Interviewer: The target is a helix-turn-helix transcriptional regulator from Nocardia: MDIMETSAADPGDNRDDDKDDAERRMDEAAHRLDLCLGEAIRILRVTRRWSQDELAARVRLSKKTIGRIEKGQTSMSTPQMFRIATALGVEVGDLVQRATDLQAEGFGG

The starting nanobody, numbered sequentially along its chain, is: QLQLVESGGGLVQAGGSMRLSCAASRNDFIPLMGWHRQAPGKQRELVAKIQVRTITYADSVKGRFTISRDNTKNTVYLQMNSLKVEDTAVYYCAAYESSSRELYWGQGTQVTVSS

Structure prediction before any mutation:
Amino acid sequence: MDIMETSAADPGDNRDDDKDDAERRMDEAAHRLDLCLGEAIRILRVTRRWSQDELAARVRLSKKTIGRIEKGQTSMSTPQMFRIATALGVEVGDLVQRATDLQAEGFGG
Amino acid sequence: QLQLVESGGGLVQAGGSMRLSCAASRNDFIPLMGWHRQAPGKQRELVAKIQVRTITYADSVKGRFTISRDNTKNTVYLQMNSLKVEDTAVYYCAAYESSSRELYWGQGTQVTVSS
Repeated sequence: MDIMETSAADPGDNRDDDKDDAERRMDEAAHRLDLCLGEAIRILRVTRRWSQDELAARVRLSKKTIGRIEKGQTSMSTPQMFRIATALGVEVGDLVQRATDLQAEGFGG
Repeated sequence: QLQLVESGGGLVQAGGSMRLSCAASRNDFIPLMGWHRQAPGKQRELVAKIQVRTITYADSVKGRFTISRDNTKNTVYLQMNSLKVEDTAVYYCAAYESSSRELYWGQGTQVTVSS
């Protein structure tokens, strides 16, 4: 019976801080990509004069899920991205390029 | 609200040329500008758009129409060459503003192509 008593450790270990910063930066970059993908999808949808309901029906998702995707509040699976791109008349690579163009112009930052 | 000021419409003979322009009222981030048209009795359709660096044309105008954009003035242009009677329509400027996440429209300009 006993949980080993740990000695006081230096909580500021430099290696741990570097890993936390790198993971944080990766998470922020991934989130920003989701924001840019969502914006690119919204722009393509509104240009076609489609409602979120109309896009949702075409790709077999709920309106709520489309709204979350467009706001960058959830990450698309690869099949979801393919279906959305196809419905919007672009290839997946084109959708990603549109997102990275938005990012390069400052969106999401 | 974003305001779009269109100019350049009018009457032109078939085979002729015309240039439309559209200026946005603000210097906000406007990742998309473009042109749609609506002919009598038809649905409004895309003609051409620029999304950041990507240009898209409707099949019916490829090779005849050219879209361009002057980012320093937030102005988009549509050069229309080899005009046909079926190009007769009200042409609407459209712009997407990222801050509002809304697509805005101009009031439209009539383009009439006579035979």

Designer: Every structure and binding effect here is a computed prediction, not an experimental result.

Interviewer: What does F29H do in the binder's CDR1?

Designer: It is predicted to strengthen binding greatly and becomes the template, the design that further mutations build on. F29 lies against target L102, E105 and F107. Histidine keeps only E105 but hydrogen-bonds to it, which phenylalanine cannot do. That bond may outweigh the losses, which include binder S98's contacts with target E39 and F107.

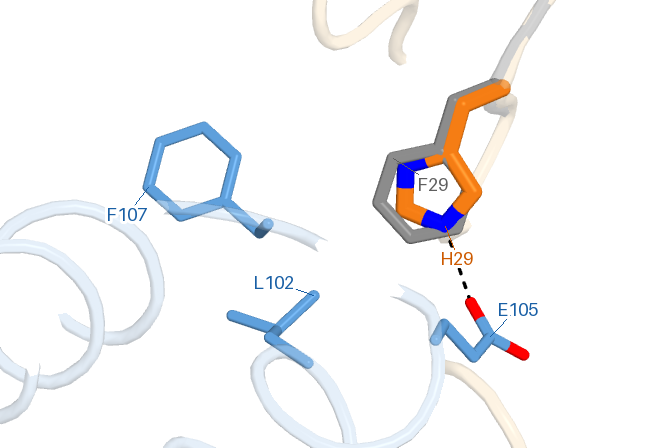
F29H is shown with the old side chain gray, the new one orange, and target L102, E105 and F107 blue. Each close-up shows one of several predicted models, with close polar atoms joined by dashes; the text follows the consensus of the predictions, so the two can differ.

Interviewer: And L32I, in the same loop?

Designer: Predicted affinity falls sharply, so leucine stays. In the template, L32 rests against target I43 and T47, while the variant has no reliable placement. Isoleucine is equally large but branches nearer the backbone, so shape may matter here.

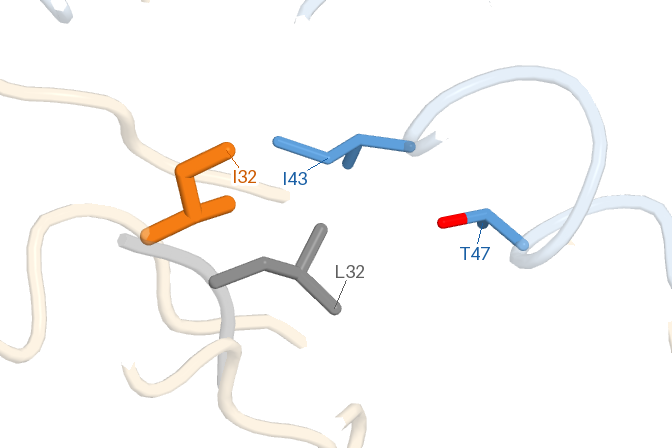
L32I is shown beside target I43 and T47.

Interviewer: How does R101E in CDR3 fare?

Designer: It ranks far lower. Binder R101 forms a salt bridge with target E39, hydrogen-bonds to the backbone of E70, and lies along R42 with a backbone hydrogen bond. Glutamate yields no dependable complex, plausibly because it puts a negative charge beside E39.

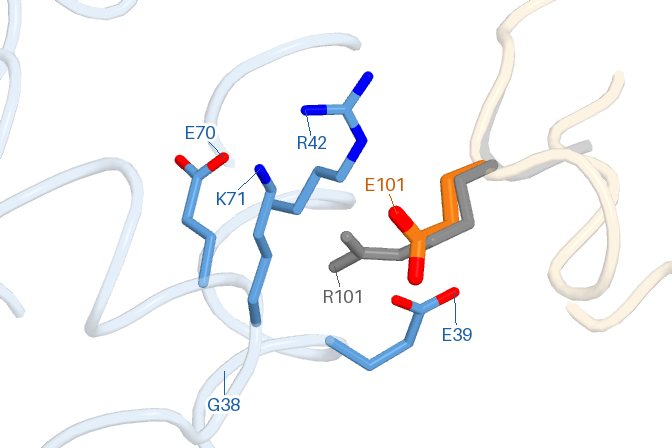
R101E is laid onto the template's pose near target E39, R42 and E70.

Interviewer: What about V52T+R101H+L103D, spanning CDR2 and CDR3?

Designer: That is a large predicted loss, with no convincing bound arrangement. In the template, V52 touches target D101 and E105, R101 pairs with E39, and L103 covers V46. Histidine probably lacks arginine's reach and steady charge, and aspartate suits a valine neighbour poorly, but the trial cannot separate the effects.

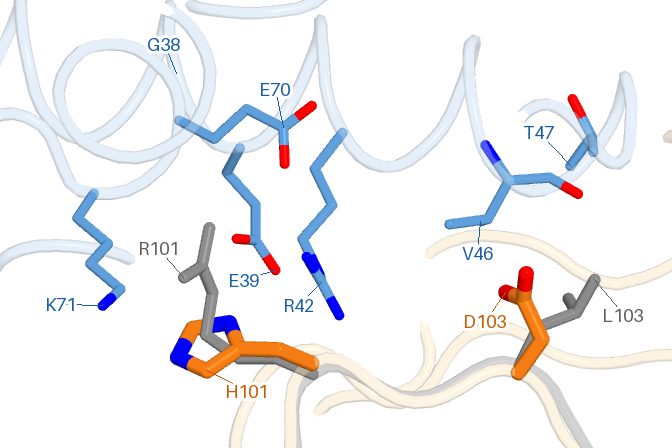
R101H+L103D is overlaid on the template's pose with target E39, R42, V46 and E70.

Interviewer: Back in CDR1, what happens with H29N?

Designer: It is inferior by the score, so histidine remains. H29 touches and hydrogen-bonds to target E105, whereas asparagine makes no lasting contact, perhaps because it is shorter and has no ring. Binder W105 also loses target R49, although S98 picks up target F107 and L103 reaches T47.

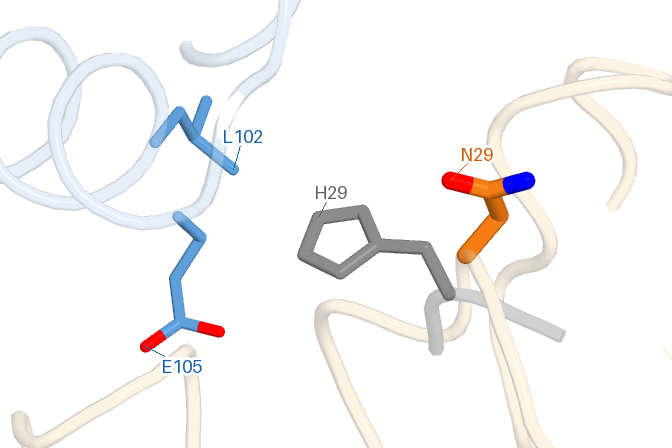
H29N appears with target L102 and E105.

Interviewer: And R53Q+R101Q+L103M, in CDR2 and CDR3?

Designer: Binding is predicted to weaken greatly, and the binder's position becomes uncertain. Neutral glutamines cannot replace the salt bridges from R53 to target D101 and from binder R101 to target E39. That is a likely cost, though methionine opposite target V46 could contribute too.

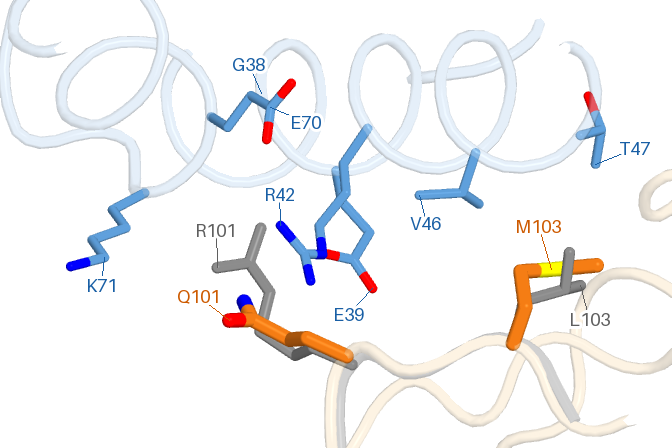
R101Q+L103M is placed on the template's pose beside target E39, R42, V46 and E70.

Interviewer: What does K49G do in CDR2?

Designer: Predicted affinity rises, and this becomes the template. Lysine hydrogen-bonds to target T47 but sits near the similarly positive R98. Glycine makes no stable contact itself, yet binder L46 now meets T47 and binder T56 hydrogen-bonds to R98. Removing charge and bulk may let those neighbours settle against the target.

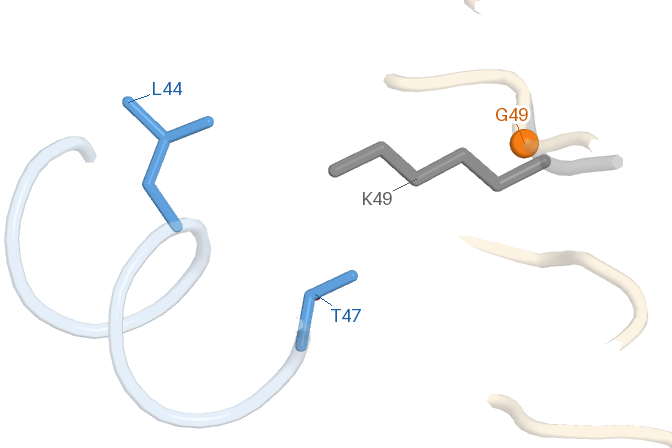
K49G is shown near target L44 and T47.

Interviewer: How does R53E+Y96Q+L103V compare?

Designer: It ranks far below the template and has no trustworthy docking. In CDR2, R53E turns the partner of target D101 into a like charge. In CDR3, Y96Q removes a ring that contacts target E39, R42, I43 and V46, and L103V shortens the side chain against V46. Any of these could contribute.

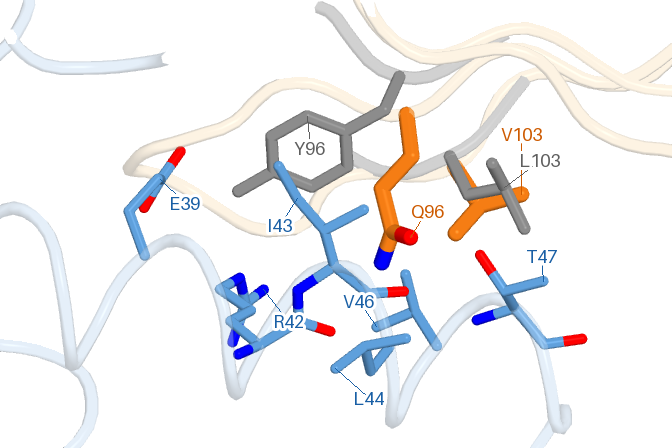
Y96Q+L103V is laid onto the template's pose with target E39, R42, I43 and V46.

Interviewer: And V52Y+T54D+Y96Q, in the same loops?

Designer: Predicted affinity drops steeply, leaving no well-defined complex. Tyrosine adds bulk where V52 meets target D101 and E105, and aspartate adds charge where T54 only grazes R98 and D101. Binder Y96's ring is also gone again, so no single mutation can take the blame.

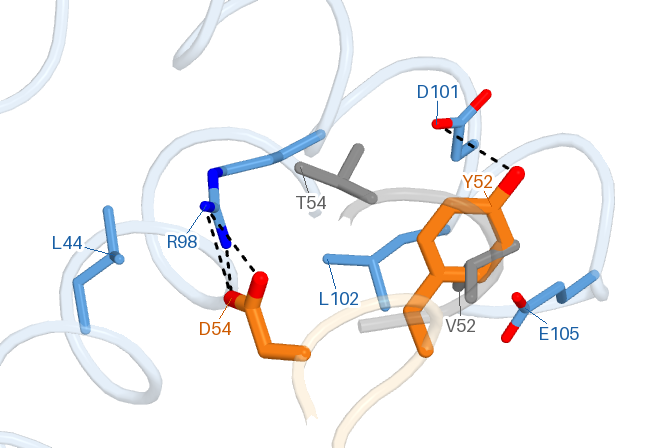
V52Y+T54D appears with target R98, D101, L102 and E105.

Interviewer: What comes of T54V+Y96R+R101Q?

Designer: It is far inferior by the score, with no credible placement. Binder Y96 and R101 both engage target E39, through a hydrogen bond and a salt bridge respectively. Replacing them together seems more disruptive than changing the lightly engaged T54, but that is an inference.

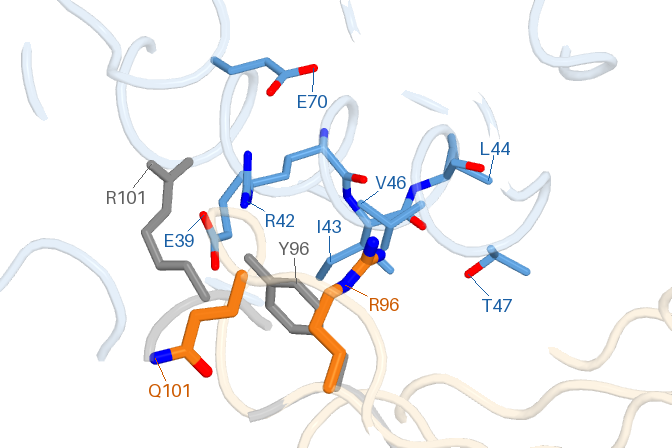
Y96R+R101Q is overlaid on the template's pose near target E39, R42, I43 and E70.

Interviewer: What about D28S+H29Y+T56D, across CDR1 and CDR2?

Designer: It brings a predicted gain, and all three mutations enter the template. Position 28 has no persistent contact before or after. H29 has none in the outgoing template either, whereas Y29 lies against target L102 and E105 and hydrogen-bonds to E105. D56 turns threonine's hydrogen bond with target R98 into a salt bridge, and binder S98 regains its bond to E39. Both Y29 and D56 look useful, but neither is tested alone.

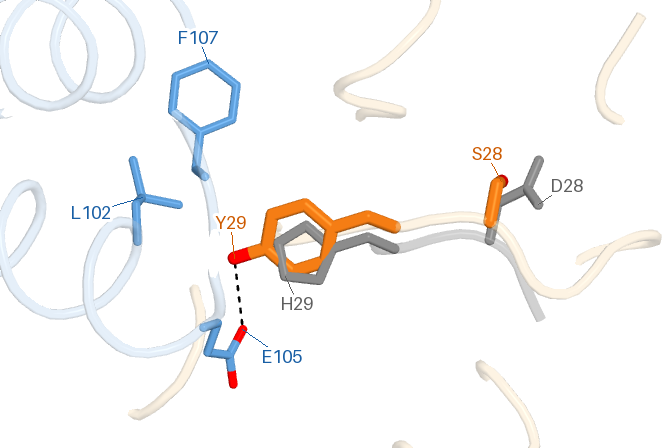
D28S+H29Y is shown with target L102, E105 and F107.

Interviewer: How does T54Y fare in CDR2?

Designer: It ranks lower, so threonine stays. T54 leans on target R98, and tyrosine keeps that contact while reaching D94 and Q97 as well. The contacts do not explain this loss.

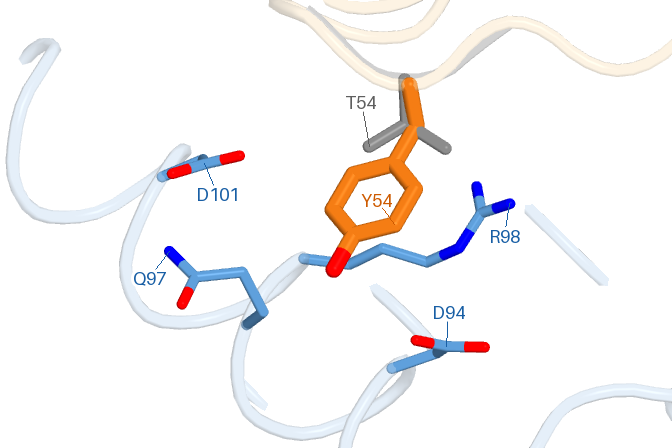
T54Y appears beside target D94, Q97, R98 and D101.

Interviewer: And Y96L alone, in CDR3?

Designer: The predicted loss is large, and the variant cannot be placed reliably. Y96 hydrogen-bonds to target E39 and spreads across R42, I43 and V46. Leucine is hydrophobic but has neither ring nor hydroxyl, which suggests that hydrophobicity alone is insufficient.

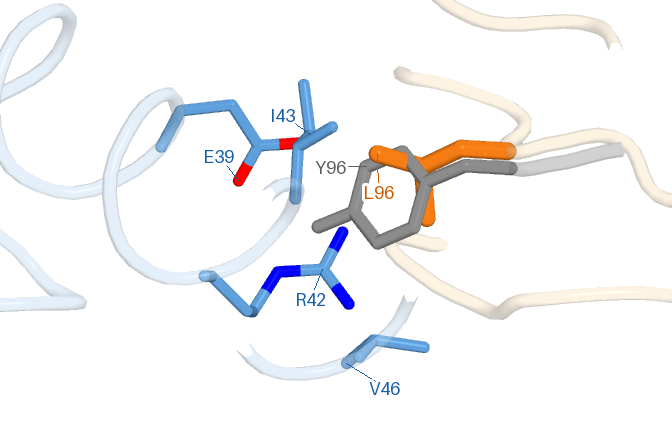
Y96L is shown among target E39, R42, I43 and V46.

Interviewer: What does L103I do, further along that loop?

Designer: It is predicted to weaken binding severely. L103 sits against target V46, and with isoleucine no dependable complex emerges. Branching near the backbone may disturb the fit or the loop, but that contact alone hardly explains the size of the effect.

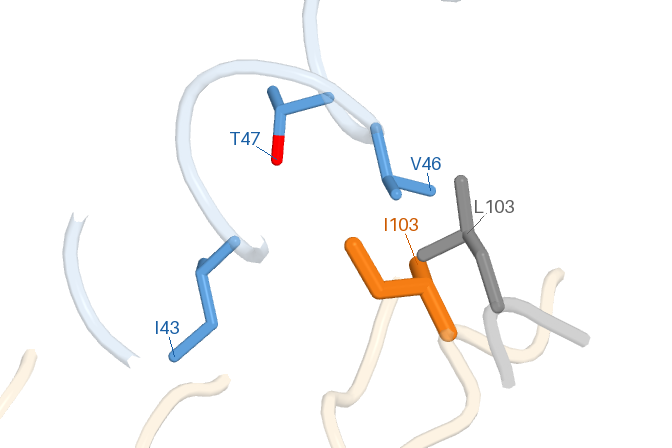
L103I appears near target I43, V46 and T47.

Interviewer: What about T54D by itself?

Designer: Predicted affinity falls. Like threonine, aspartate touches target R98, but it also brings a negative charge close to target D101, and binder Q51 loses its hydrogen bond to R98. Repulsion may contribute, though neutral tyrosine also ranks lower, so this spot may favor a side chain both small and uncharged.

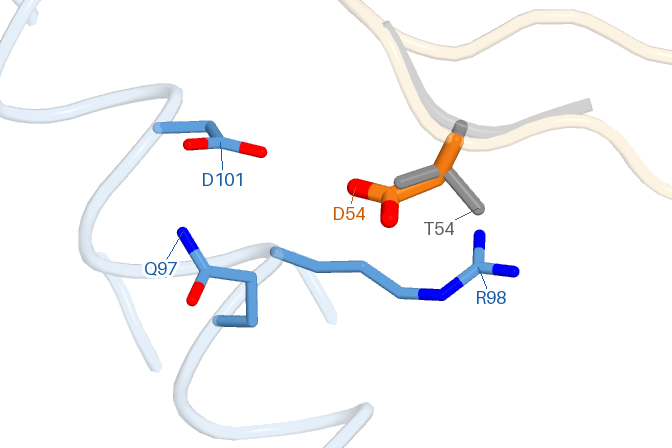
T54D is shown with target Q97, R98 and D101.

Interviewer: And S98E in CDR3?

Designer: It ranks lower, leaving the template unchanged. Serine hydrogen-bonds to target E39 and touches F107, while glutamate only brushes E39, perhaps because the acids repel. Binder Y29 also loses its contact with L102 and its bond to E105. New contacts elsewhere, including a salt bridge from binder D56 to target R48, apparently do not compensate.

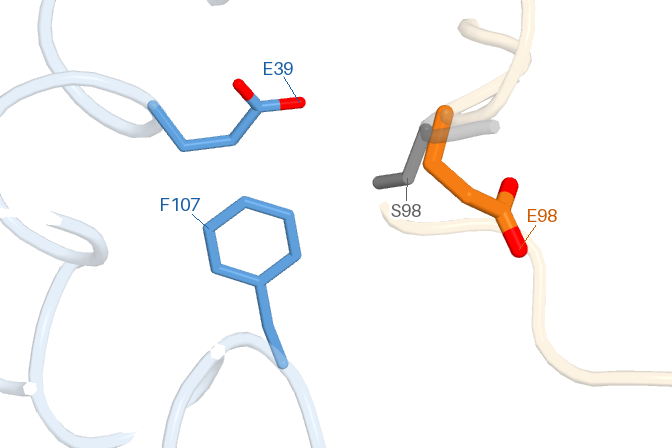
S98E appears beside target E39 and F107.

Interviewer: Which design ranks highest overall?

Designer: The one carrying D28S+F29Y+K49G+T56D relative to the start, which it ranks far above: QLQLVESGGGLVQAGGSMRLSCAASRNSYIPLMGWHRQAPGKQRELVAGIQVRTIDYADSVKGRFTISRDNTKNTVYLQMNSLKVEDTAVYYCAAYESSSRELYWGQGTQVTVSS

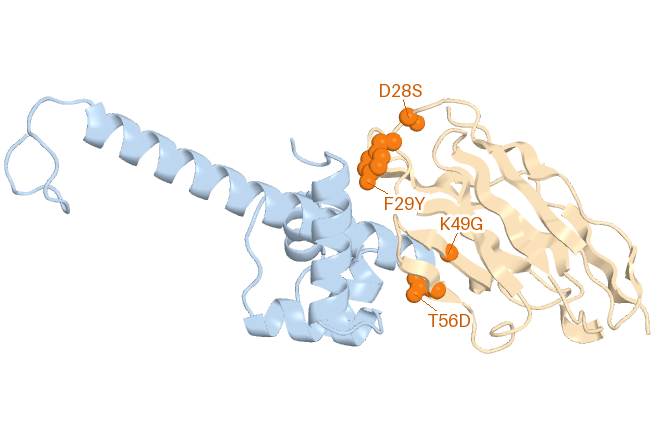
The whole final complex shows the target pale blue and the binder pale orange, with side chains that differ from the start as orange spheres.

Interviewer: So what does this target want from a binder?

Designer: The predictions favor a CDR3 with aromatic Y96 over the target helix from E39 to V46, and long, positive R101 and small, polar S98 both engaging E39. They favor leucine at binder positions 32 and 103, against target I43 and V46. Position 29 seems best served by a ring that can hydrogen-bond to target E105.

In CDR2, the favored design matches charges, pairing R53 with target D101 and D56 with target R98, and keeps compact V52, though none of these positions is varied alone. Glycine is preferred to lysine at 49, and threonine to tyrosine or aspartate at 54.

The predictions argue against acidic side chains facing target E39 or D101, against removing the ring at binder position 96, and against treating isoleucine as interchangeable with leucine.